# Editing a nanobody against Shewanella TusB

The target was the sulfurtransferase complex subunit TusB from Shewanella: MILHHIQTSTMSDDALNTCLRYIHPTDSILLSSDAVNCLLQTQWQQRLANIKLFVLQDDLVARGLFERLMMLANKTASSFDIIDYSQFVEQSLLHDKVITW

The starting binder was this nanobody, numbered sequentially along its chain: EVQLLESGGGEVQPGGSLRLSCAASGFTISDRVMSWYRQAPGKQREWVSTIYVDGSTEYAESVKGRFTISRDNAKNTLYLQMSSLRAEDTAVYYCAASKVRVFSRGPPSESYFKYWGQGTLVTVKP

The two are predicted to dock like this:
């Protein structure tokens, strides 16, 4: 059970696409930094819908995206957890390892 | 499935007290942003109070010092303790829960709340 950490925008590289090619159904994804922007796009919400997904709150707030993402999640089938750094540490300990892409 | 069921409403004299309950099923209440809202006849629904995942609380200025939001995680139940009730507190009270789990304090708005109860009526008699 691996926690996959994605920090870059899907506009800047293929990290998330590559991660999805190798991910196991029991693994989790953490979106931080510019990667949080991908959840504003329906195509990415659909591609991530069956994966356990965490999003760092501080990075959403810093980008002015928190309210917009909450509203979008209520209107779609999307499911994710918004977490802080304390919860990120906790998830890292609950997974066998963390891979940063 | 997710359900929220309010109870504890009723008639009370000015200055009196009531405790509202919101029993939740289909999710763990301590993992959600939980709020109370109220709607007086002919008025817009207004925010009353919020409890966040970390346990911190916020109150509307009109109820601050008189109302207390709390939760009992073992019973999966949200509460609103109301005291020093006034005629203007007469309303249908609703509990609400976010769909997304938010583990620390954030800027909530009504649009964050996917799940709403049916409401319980509180009447403060003149």
């Amino acid at each position: 059970m691996i926690l996959h950490h994605i920090q870059t925008s899907t506009m800047s590289d293929d990290a998330l696409n590559t991660c999805l090619r190798y991910i196991h159904p029991t693994d989790s994804i953490l979106l931080s930094s510019d990667a949080v922007n991908c959840l504003l796009q329906t195509q990415w919400q659909q591609r991530l819908a069956n994966i356990k997904l965490f999003v760092l709150q501080d990075d959403l707030v810093a980008r002015g995206l928190f309210e917009r993402l909450m509203m979008l999640a209520n209107k779609t089938a999307s499911s994710f957890d918004i977490i802080d750094y304390s919860q990120f540490v906790e998830q890292s300990l609950l997974h066998d390892k963390v891979i940063t892409w | 499935e997710v359900q929220l069921l309010e109870s504890g409403g009723g008639e009370v004299q000015p200055g009196g007290s009531l405790r509202l309950s919101c029993a939740a099923s289909g999710f763990t209440i301590s993992d959600r942003v939980m709020s109370w809202y109220r709607q007086a006849p002919g008025k817009q629904r207004e925010w009353v109070s919020t409890i966040y995942v970390d346990g911190s609380t916020e109150y509307a200025e009109s109820v601050k010092g008189r109302f207390t939001i709390s939760r009992d995680n073992a019973k999966n139940t949200l509460y609103l303790q109301m005291s020093s009730l006034r005629a203007e507190d007469t309303a249908v009270y609703y509990c609400a829960a976010s769909k997304v789990r938010v583990f620390s304090r954030g800027p909530p708005s009504e649009s964050y709340f996917k799940y709403w109860g049916q409401g319980t009526l509180v009447t403060v008699k003149p």

Every structure and outcome here was computed rather than measured, so each change in binding reflects how a prediction model judged that variant's interface.

## K99T

We began with K99T, in the binder's CDR3 loop, and the variant ranked far worse than the start. Lys99 had hydrogen-bonded to the target's backbone at Ala73, Thr76 and Ser78, where a helix gives way to a loop. With threonine there, the model could not place the binder reliably. A helix end often exposes carbonyl oxygens that suit lysine's charged tip, and threonine was probably too short to reach them. The starting design remained the incumbent, our best so far.

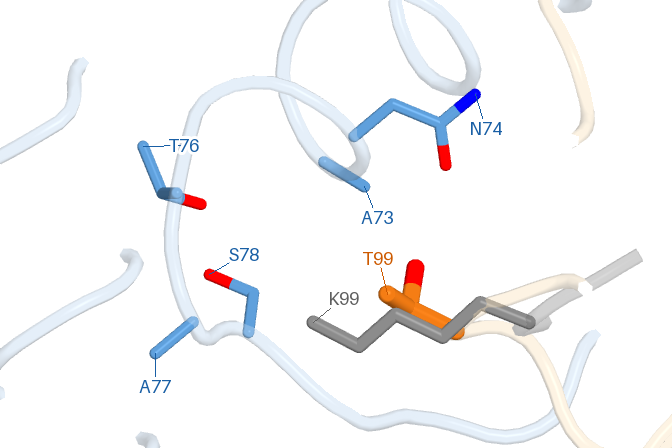
K99T is shown with the old side chain in gray, the new one in orange, and target residues Ala73, Asn74, Thr76, Ala77 and Ser78 in blue. Each close-up shows one of several predicted models, with close polar atoms joined by dashes; some don't hold up in repeat predictions, and the text doesn't count them.

## P107S and S109D

With P107S and S109D, further along CDR3, the modelled interface deteriorated. Pro107 had only grazed the target's Phe66, while Ser109 had hydrogen-bonded to its Glu67. The variant gave no dependable structure to inspect. Aspartate may have been repelled by that glutamate, or losing proline may have loosened the loop. Neither edit was kept.

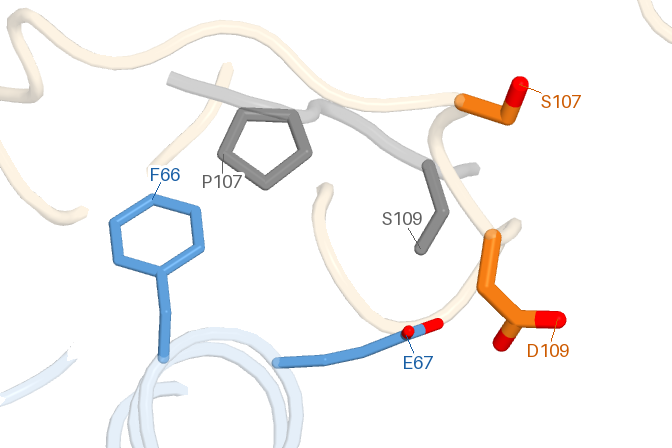
P107S and S109D are shown beside the target's Phe66 and Glu67.

## R101Y

R101Y was computed to be strongly unfavorable. Arg101 had packed against the target's Asp81 and formed a salt bridge with it, while its backbone hydrogen-bonded to that of the target's Ile82. It also lay near a like charge, the target's Lys52. The variant's position on TusB was uncertain, but the salt bridge was plausibly worth more than any relief from that repulsion. Arginine stayed.

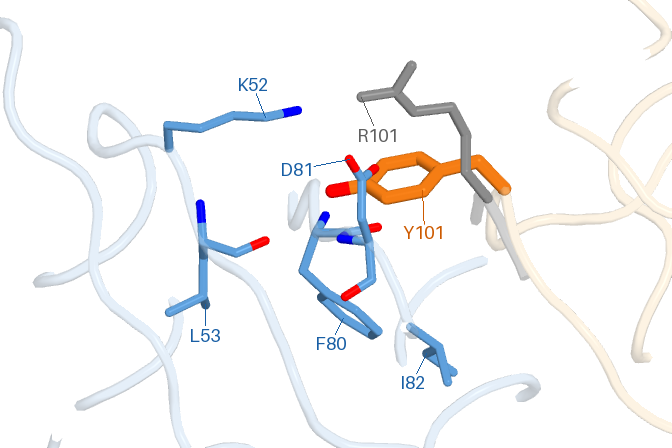
R101Y is laid onto the incumbent's pose, near the target's Lys52, Asp81 and Ile82.

## V100P

One position earlier, V100P ranked far below the incumbent. Val100 had rested on a hydrophobic patch formed by the target's Met70, Phe80 and Ile82. No trustworthy arrangement emerged for the variant. Proline is also nonpolar, but it restricts the backbone and lacks an amide hydrogen, so it may have distorted the stretch of CDR3 that paired with the target's strand. The edit was dropped.

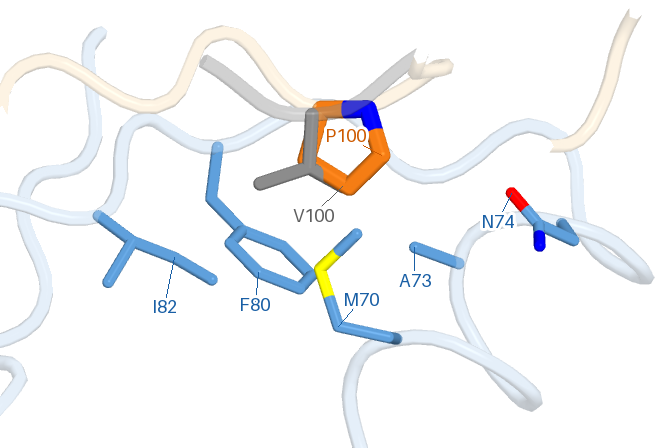
V100P is shown among target residues including Met70, Phe80 and Ile82.

## G106V and F113N

The modelled interface improved with G106V and F113N. Gly106 had made only glancing contact with the target's Gln57 and Phe66, whereas Val106 packed against that phenylalanine. Binder position 113 just brushed the target's Asn74 both before and after. Elsewhere, the binder's Ser109 lost its hydrogen bond to the target's Glu67. New packing on an aromatic ring seemed the likelier source of the gain, although neither edit was tested alone. This variant became the incumbent.

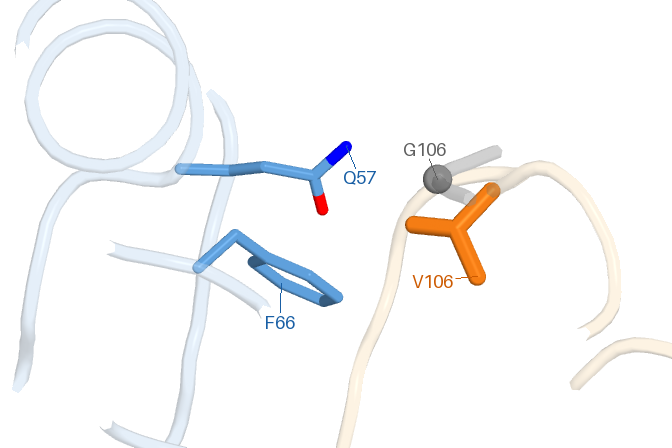
G106V is shown next to the target's Gln57 and Phe66.

## F103V and S111P

Combining F103V with S111P made the modelled interface deteriorate sharply. In the incumbent, Phe103 lay against the target's Asp81 and shared a backbone hydrogen bond with its Ile82. The binder's Ser111 engaged the target's helix, hydrogen-bonding to Glu67, touching Met71 and bonding through its backbone to Asn74.

The model offered no convincing placement for this variant. Valine has less surface than phenylalanine, and proline removes a hydroxyl while constraining the chain, so either could have been responsible. Both were discarded.

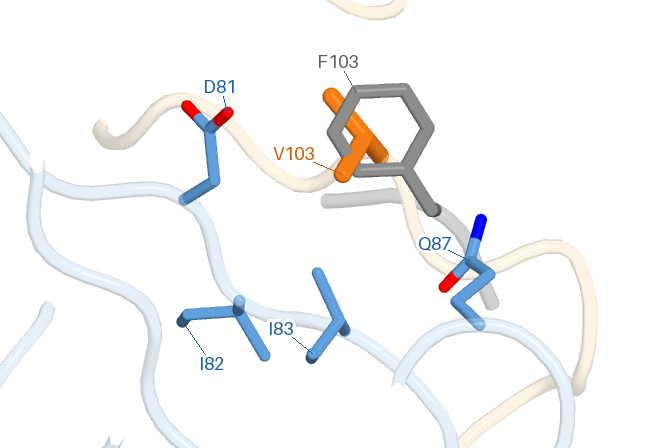
F103V is shown with the target's Asp81, Ile82, Ile83 and Gln87.

## S98T

S98T, near the beginning of CDR3, ranked better. Ser98 had scarcely reached the target's Met70, and Thr98 packed against it. Threonine keeps the hydroxyl and adds a methyl group, which probably gave the methionine more nonpolar surface to lean on. Because the edit came alone, the gain belonged to it, and it was carried forward.

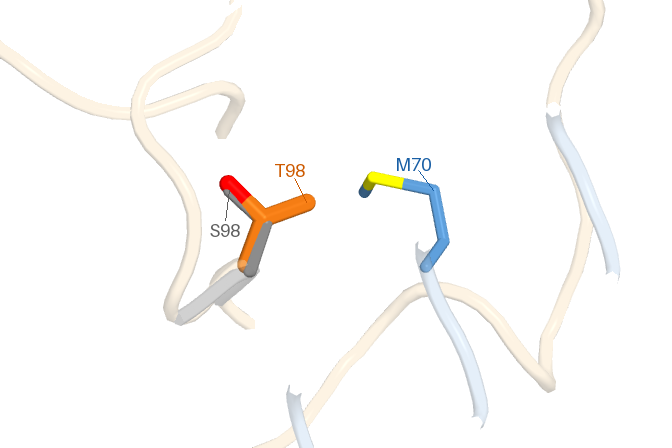
S98T is shown beside the target's Met70.

## S104G

Next, S104G was computed to be favorable. Ser104 had hydrogen-bonded to the target's Gln57 and packed against its Asp84. Gly104 gave up that packing and bonded to the same glutamine through its backbone. Nearby, the binder's Val102 gained contact with the target's Phe66, while the binder's Phe103 lost a backbone hydrogen bond to the target's Gln87.

Why would removing a side chain help? These mixed changes did not settle it, though glycine's flexibility may have let the loop sit more comfortably. The edit joined the incumbent.

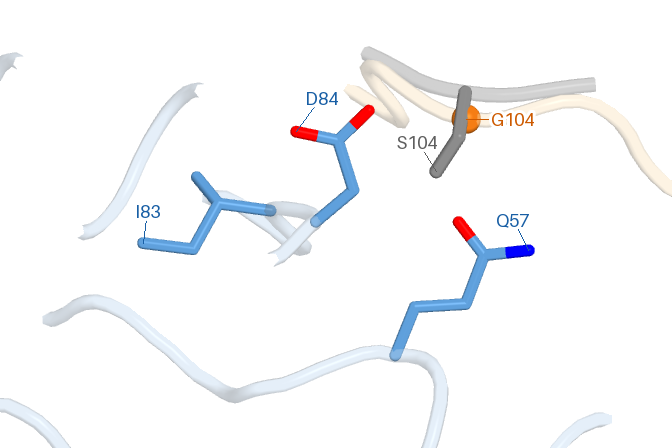
S104G is shown with the target's Gln57, Ile83 and Asp84.

## V100T and Y112I

The variant carrying V100T and Y112I ranked better. Thr100, similar in shape to valine, kept the packing against the target's Met70, Phe80 and Ile82. Ile112 retained tyrosine's contacts with the target's Glu67 and Met70 but no longer reached its Phe66.

Around them, the binder's Ser109 regained its hydrogen bond to the target's Glu67. The binder's Ser111 began packing against that glutamate too, while losing its backbone bond to the target's Asn74. The smaller residue at 112 may have let the loop resettle on the helix, but the two edits' effects could not be separated. Both went forward.

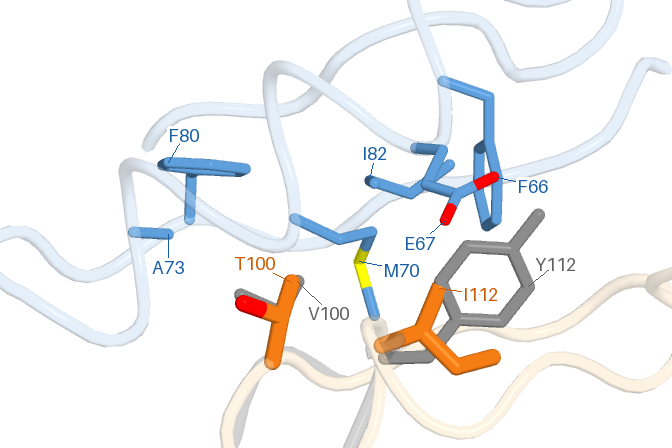
V100T and Y112I are shown with target residues including Phe66, Glu67, Met70, Phe80 and Ile82.

## R101N and V102W

R101N together with V102W was computed to be highly unfavorable. Asn101 preserved the backbone bond to the target's Ile82 and avoided the like charge of its Lys52, but lost both the salt bridge and the packing with its Asp81. Trp102 touched the same target residues as valine had: Phe66, Met70 and Ile82. Further along, the binder's Ile112 gained a backbone bond to the target's Asn74, and the binder's Ser111 stopped packing against the target's Glu67.

As with R101Y, the missing charge pair was a likely cause, though tryptophan's bulk may have contributed. The incumbent stood.

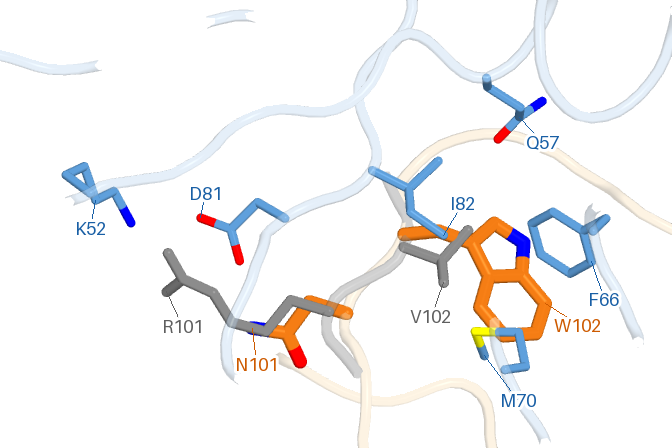
R101N and V102W are shown with target residues including Lys52, Phe66, Met70, Asp81 and Ile82.

## V106T

V106T left the ranking essentially unchanged. Threonine packed against the target's Phe66, as valine had. The binder's Pro107 picked up contacts with the target's Phe66 and Glu67, while the binder's Ser111 lost its hydrogen bond and packing with that glutamate. These shifts may have cancelled out, and either small branched side chain seemed to fit. The incumbent kept Val106.

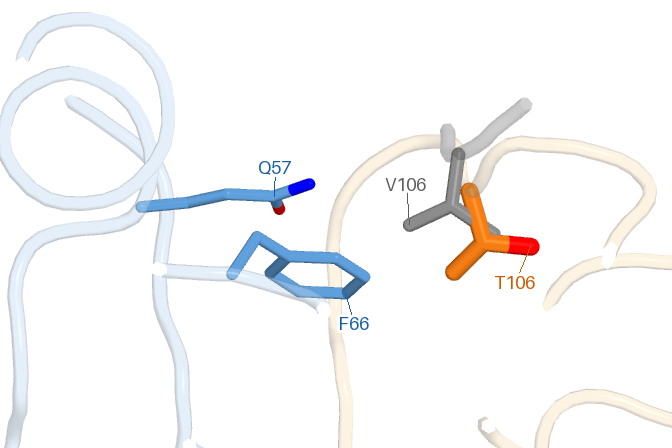
V106T is shown near the target's Gln57 and Phe66.

## T100E and R101S

Under T100E and R101S, the modelled interface deteriorated greatly. Glu100 still packed against the target's Met70 and Phe80, traded contact with its Ile82 for its Ala73, and hydrogen-bonded to that phenylalanine's backbone. Ser101 kept contact with the target's Asp81 and the backbone bond to its Ile82, but made no salt bridge. The binder's Ser111 recovered its backbone bond to the target's Asn74.

So the new hydrogen bonds were not enough. Plausibly, the pair put a negative charge on a hydrophobic patch while leaving a nearby aspartate without its partner. Neither edit was retained.

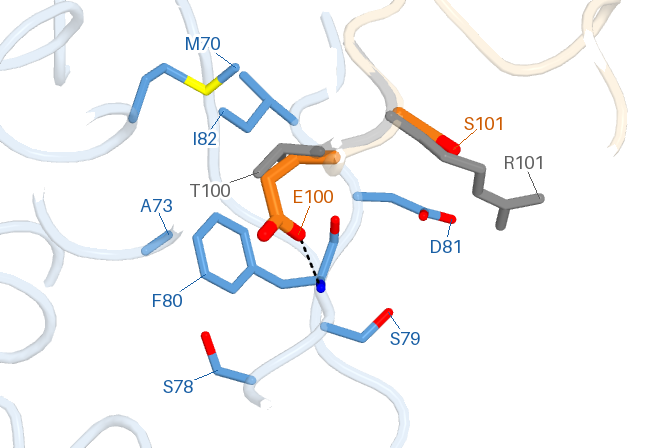
T100E and R101S are shown with target residues including Met70, Ala73, Phe80, Asp81 and Ile82.

## F103M and G104Y

The pair F103M and G104Y ranked much worse. Like phenylalanine, Met103 bonded to the backbone of the target's Ile82 and packed against its Ile83 and Gln87, but contact with its Asp81 disappeared. Tyr104 kept the backbone bond to the target's Gln57 and added packing against it. The binder's Ser111 lost its packing with the target's Glu67.

These modest shifts did not readily explain so large a drop. Losing the flat ring at 103, the flexibility at 104, or both may have mattered. The incumbent was unchanged.

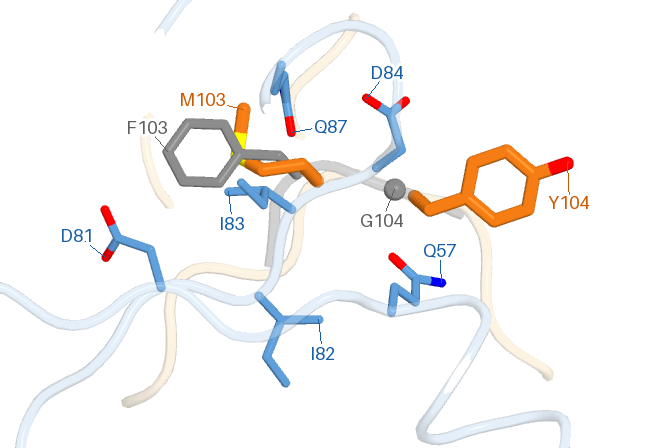
F103M and G104Y are shown with target residues including Gln57, Asp81, Ile83 and Gln87.

## G104R and S111P

G104R with S111P was computed to be very unfavorable. Gly104 had bonded through its backbone to the target's Gln57, and Ser111 had hydrogen-bonded to the target's Glu67 while packing against it and the target's Met71. The new complex was too uncertain to interpret. Both variants containing Pro111 had now fared badly, as had both with a large residue at 104, but always alongside another edit. This pair was set aside.

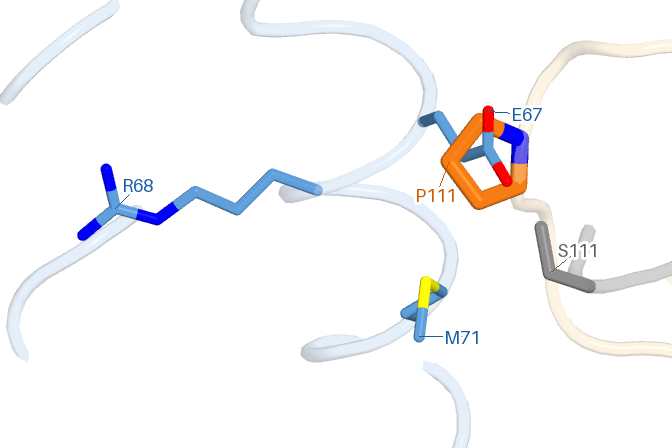
S111P is laid onto the incumbent's pose, beside the target's Glu67, Arg68 and Met71.

## K99N and V102L

The modelled interface deteriorated severely with K99N and V102L. Where lysine had hydrogen-bonded to the target's backbone, Asn99 merely skimmed the target's Ala73, Asn74, Ala77 and Ser78. Leu102 held on to the target's Phe66 and Ile82 but lost valine's contact with its Met70. Asparagine can donate hydrogen bonds, so it probably lacked the necessary reach or charge, although leucine may have shared the blame. Neither edit went forward.

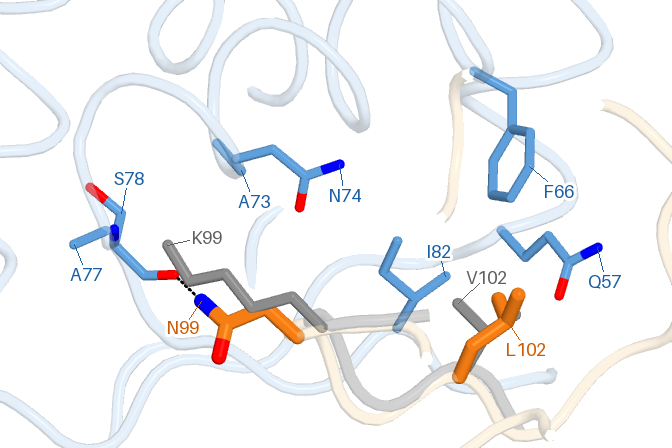
K99N and V102L are shown with target residues including Phe66, Ala73, Asn74, Ser78 and Ile82.

## K99V

On its own, K99V ranked far worse than the incumbent. Val99 packed against the target's Asn74, and the binder's Ser111 gained a backbone bond to that same residue. But lysine's hydrogen bonds to the target's Ala73, Thr76 and Ser78 were gone. As with threonine and asparagine, a short neutral side chain apparently could not stand in for a long, positively charged one. Lysine remained.

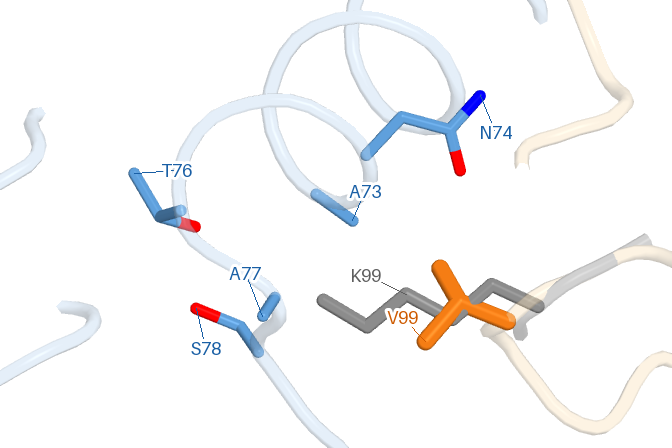
K99V is shown with the target's Ala73, Asn74, Thr76, Ala77 and Ser78.

## The edits carried forward

The best design combined S98T, V100T, S104G, G106V, Y112I and F113N. It ranked far better than the start, and its interface was predicted with confidence.

Its sequence was: EVQLLESGGGEVQPGGSLRLSCAASGFTISDRVMSWYRQAPGKQREWVSTIYVDGSTEYAESVKGRFTISRDNAKNTLYLQMSSLRAEDTAVYYCAATKTRVFGRVPPSESINKYWGQGTLVTVKP

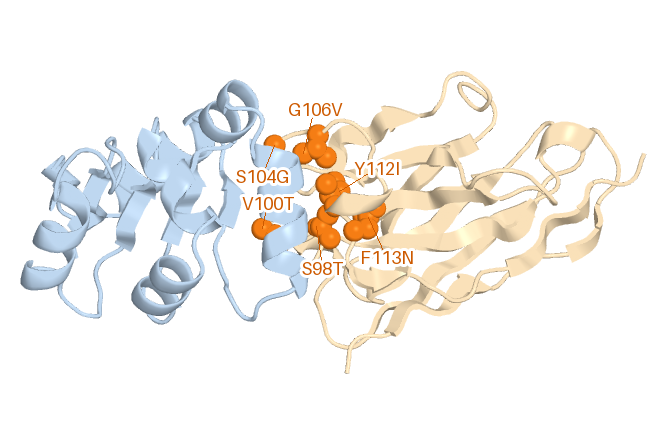
The whole final complex is shown with the target in pale blue, the binder in pale orange, and the side chains that differ from the start as orange spheres.

So what did TusB want from a binder? The predictions favored a CDR3 that paired with the target's strand at Ile82 and covered its helical face from Phe66 to Asn74. They favored two long, positive side chains on the binder: Lys99, reaching the backbone at the helix end, and Arg101, bridging to the target's Asp81. Every variant that replaced either ranked far worse.

Around the target's Phe66, Met70, Phe80 and Ile82, the predictions favored compact, branched binder residues: threonine at 98, threonine or valine at 100 and 106, valine at 102 and, as part of a pair, isoleucine at 112. They preferred glycine at 104, beside the target's Gln57. The best design also kept its Phe103 against the target's strand, its Ser109 and Ser111 at the target's Glu67, and its Lys114 at the target's Asn74.

The clearest things to avoid in the binder were losing Lys99 or Arg101 and putting proline at 100. With less certainty, because those edits came in pairs, the predictions also argued against acidic residues at 100 or 109, larger side chains at 102 or 104, replacing Phe103 or Pro107, and proline at 111.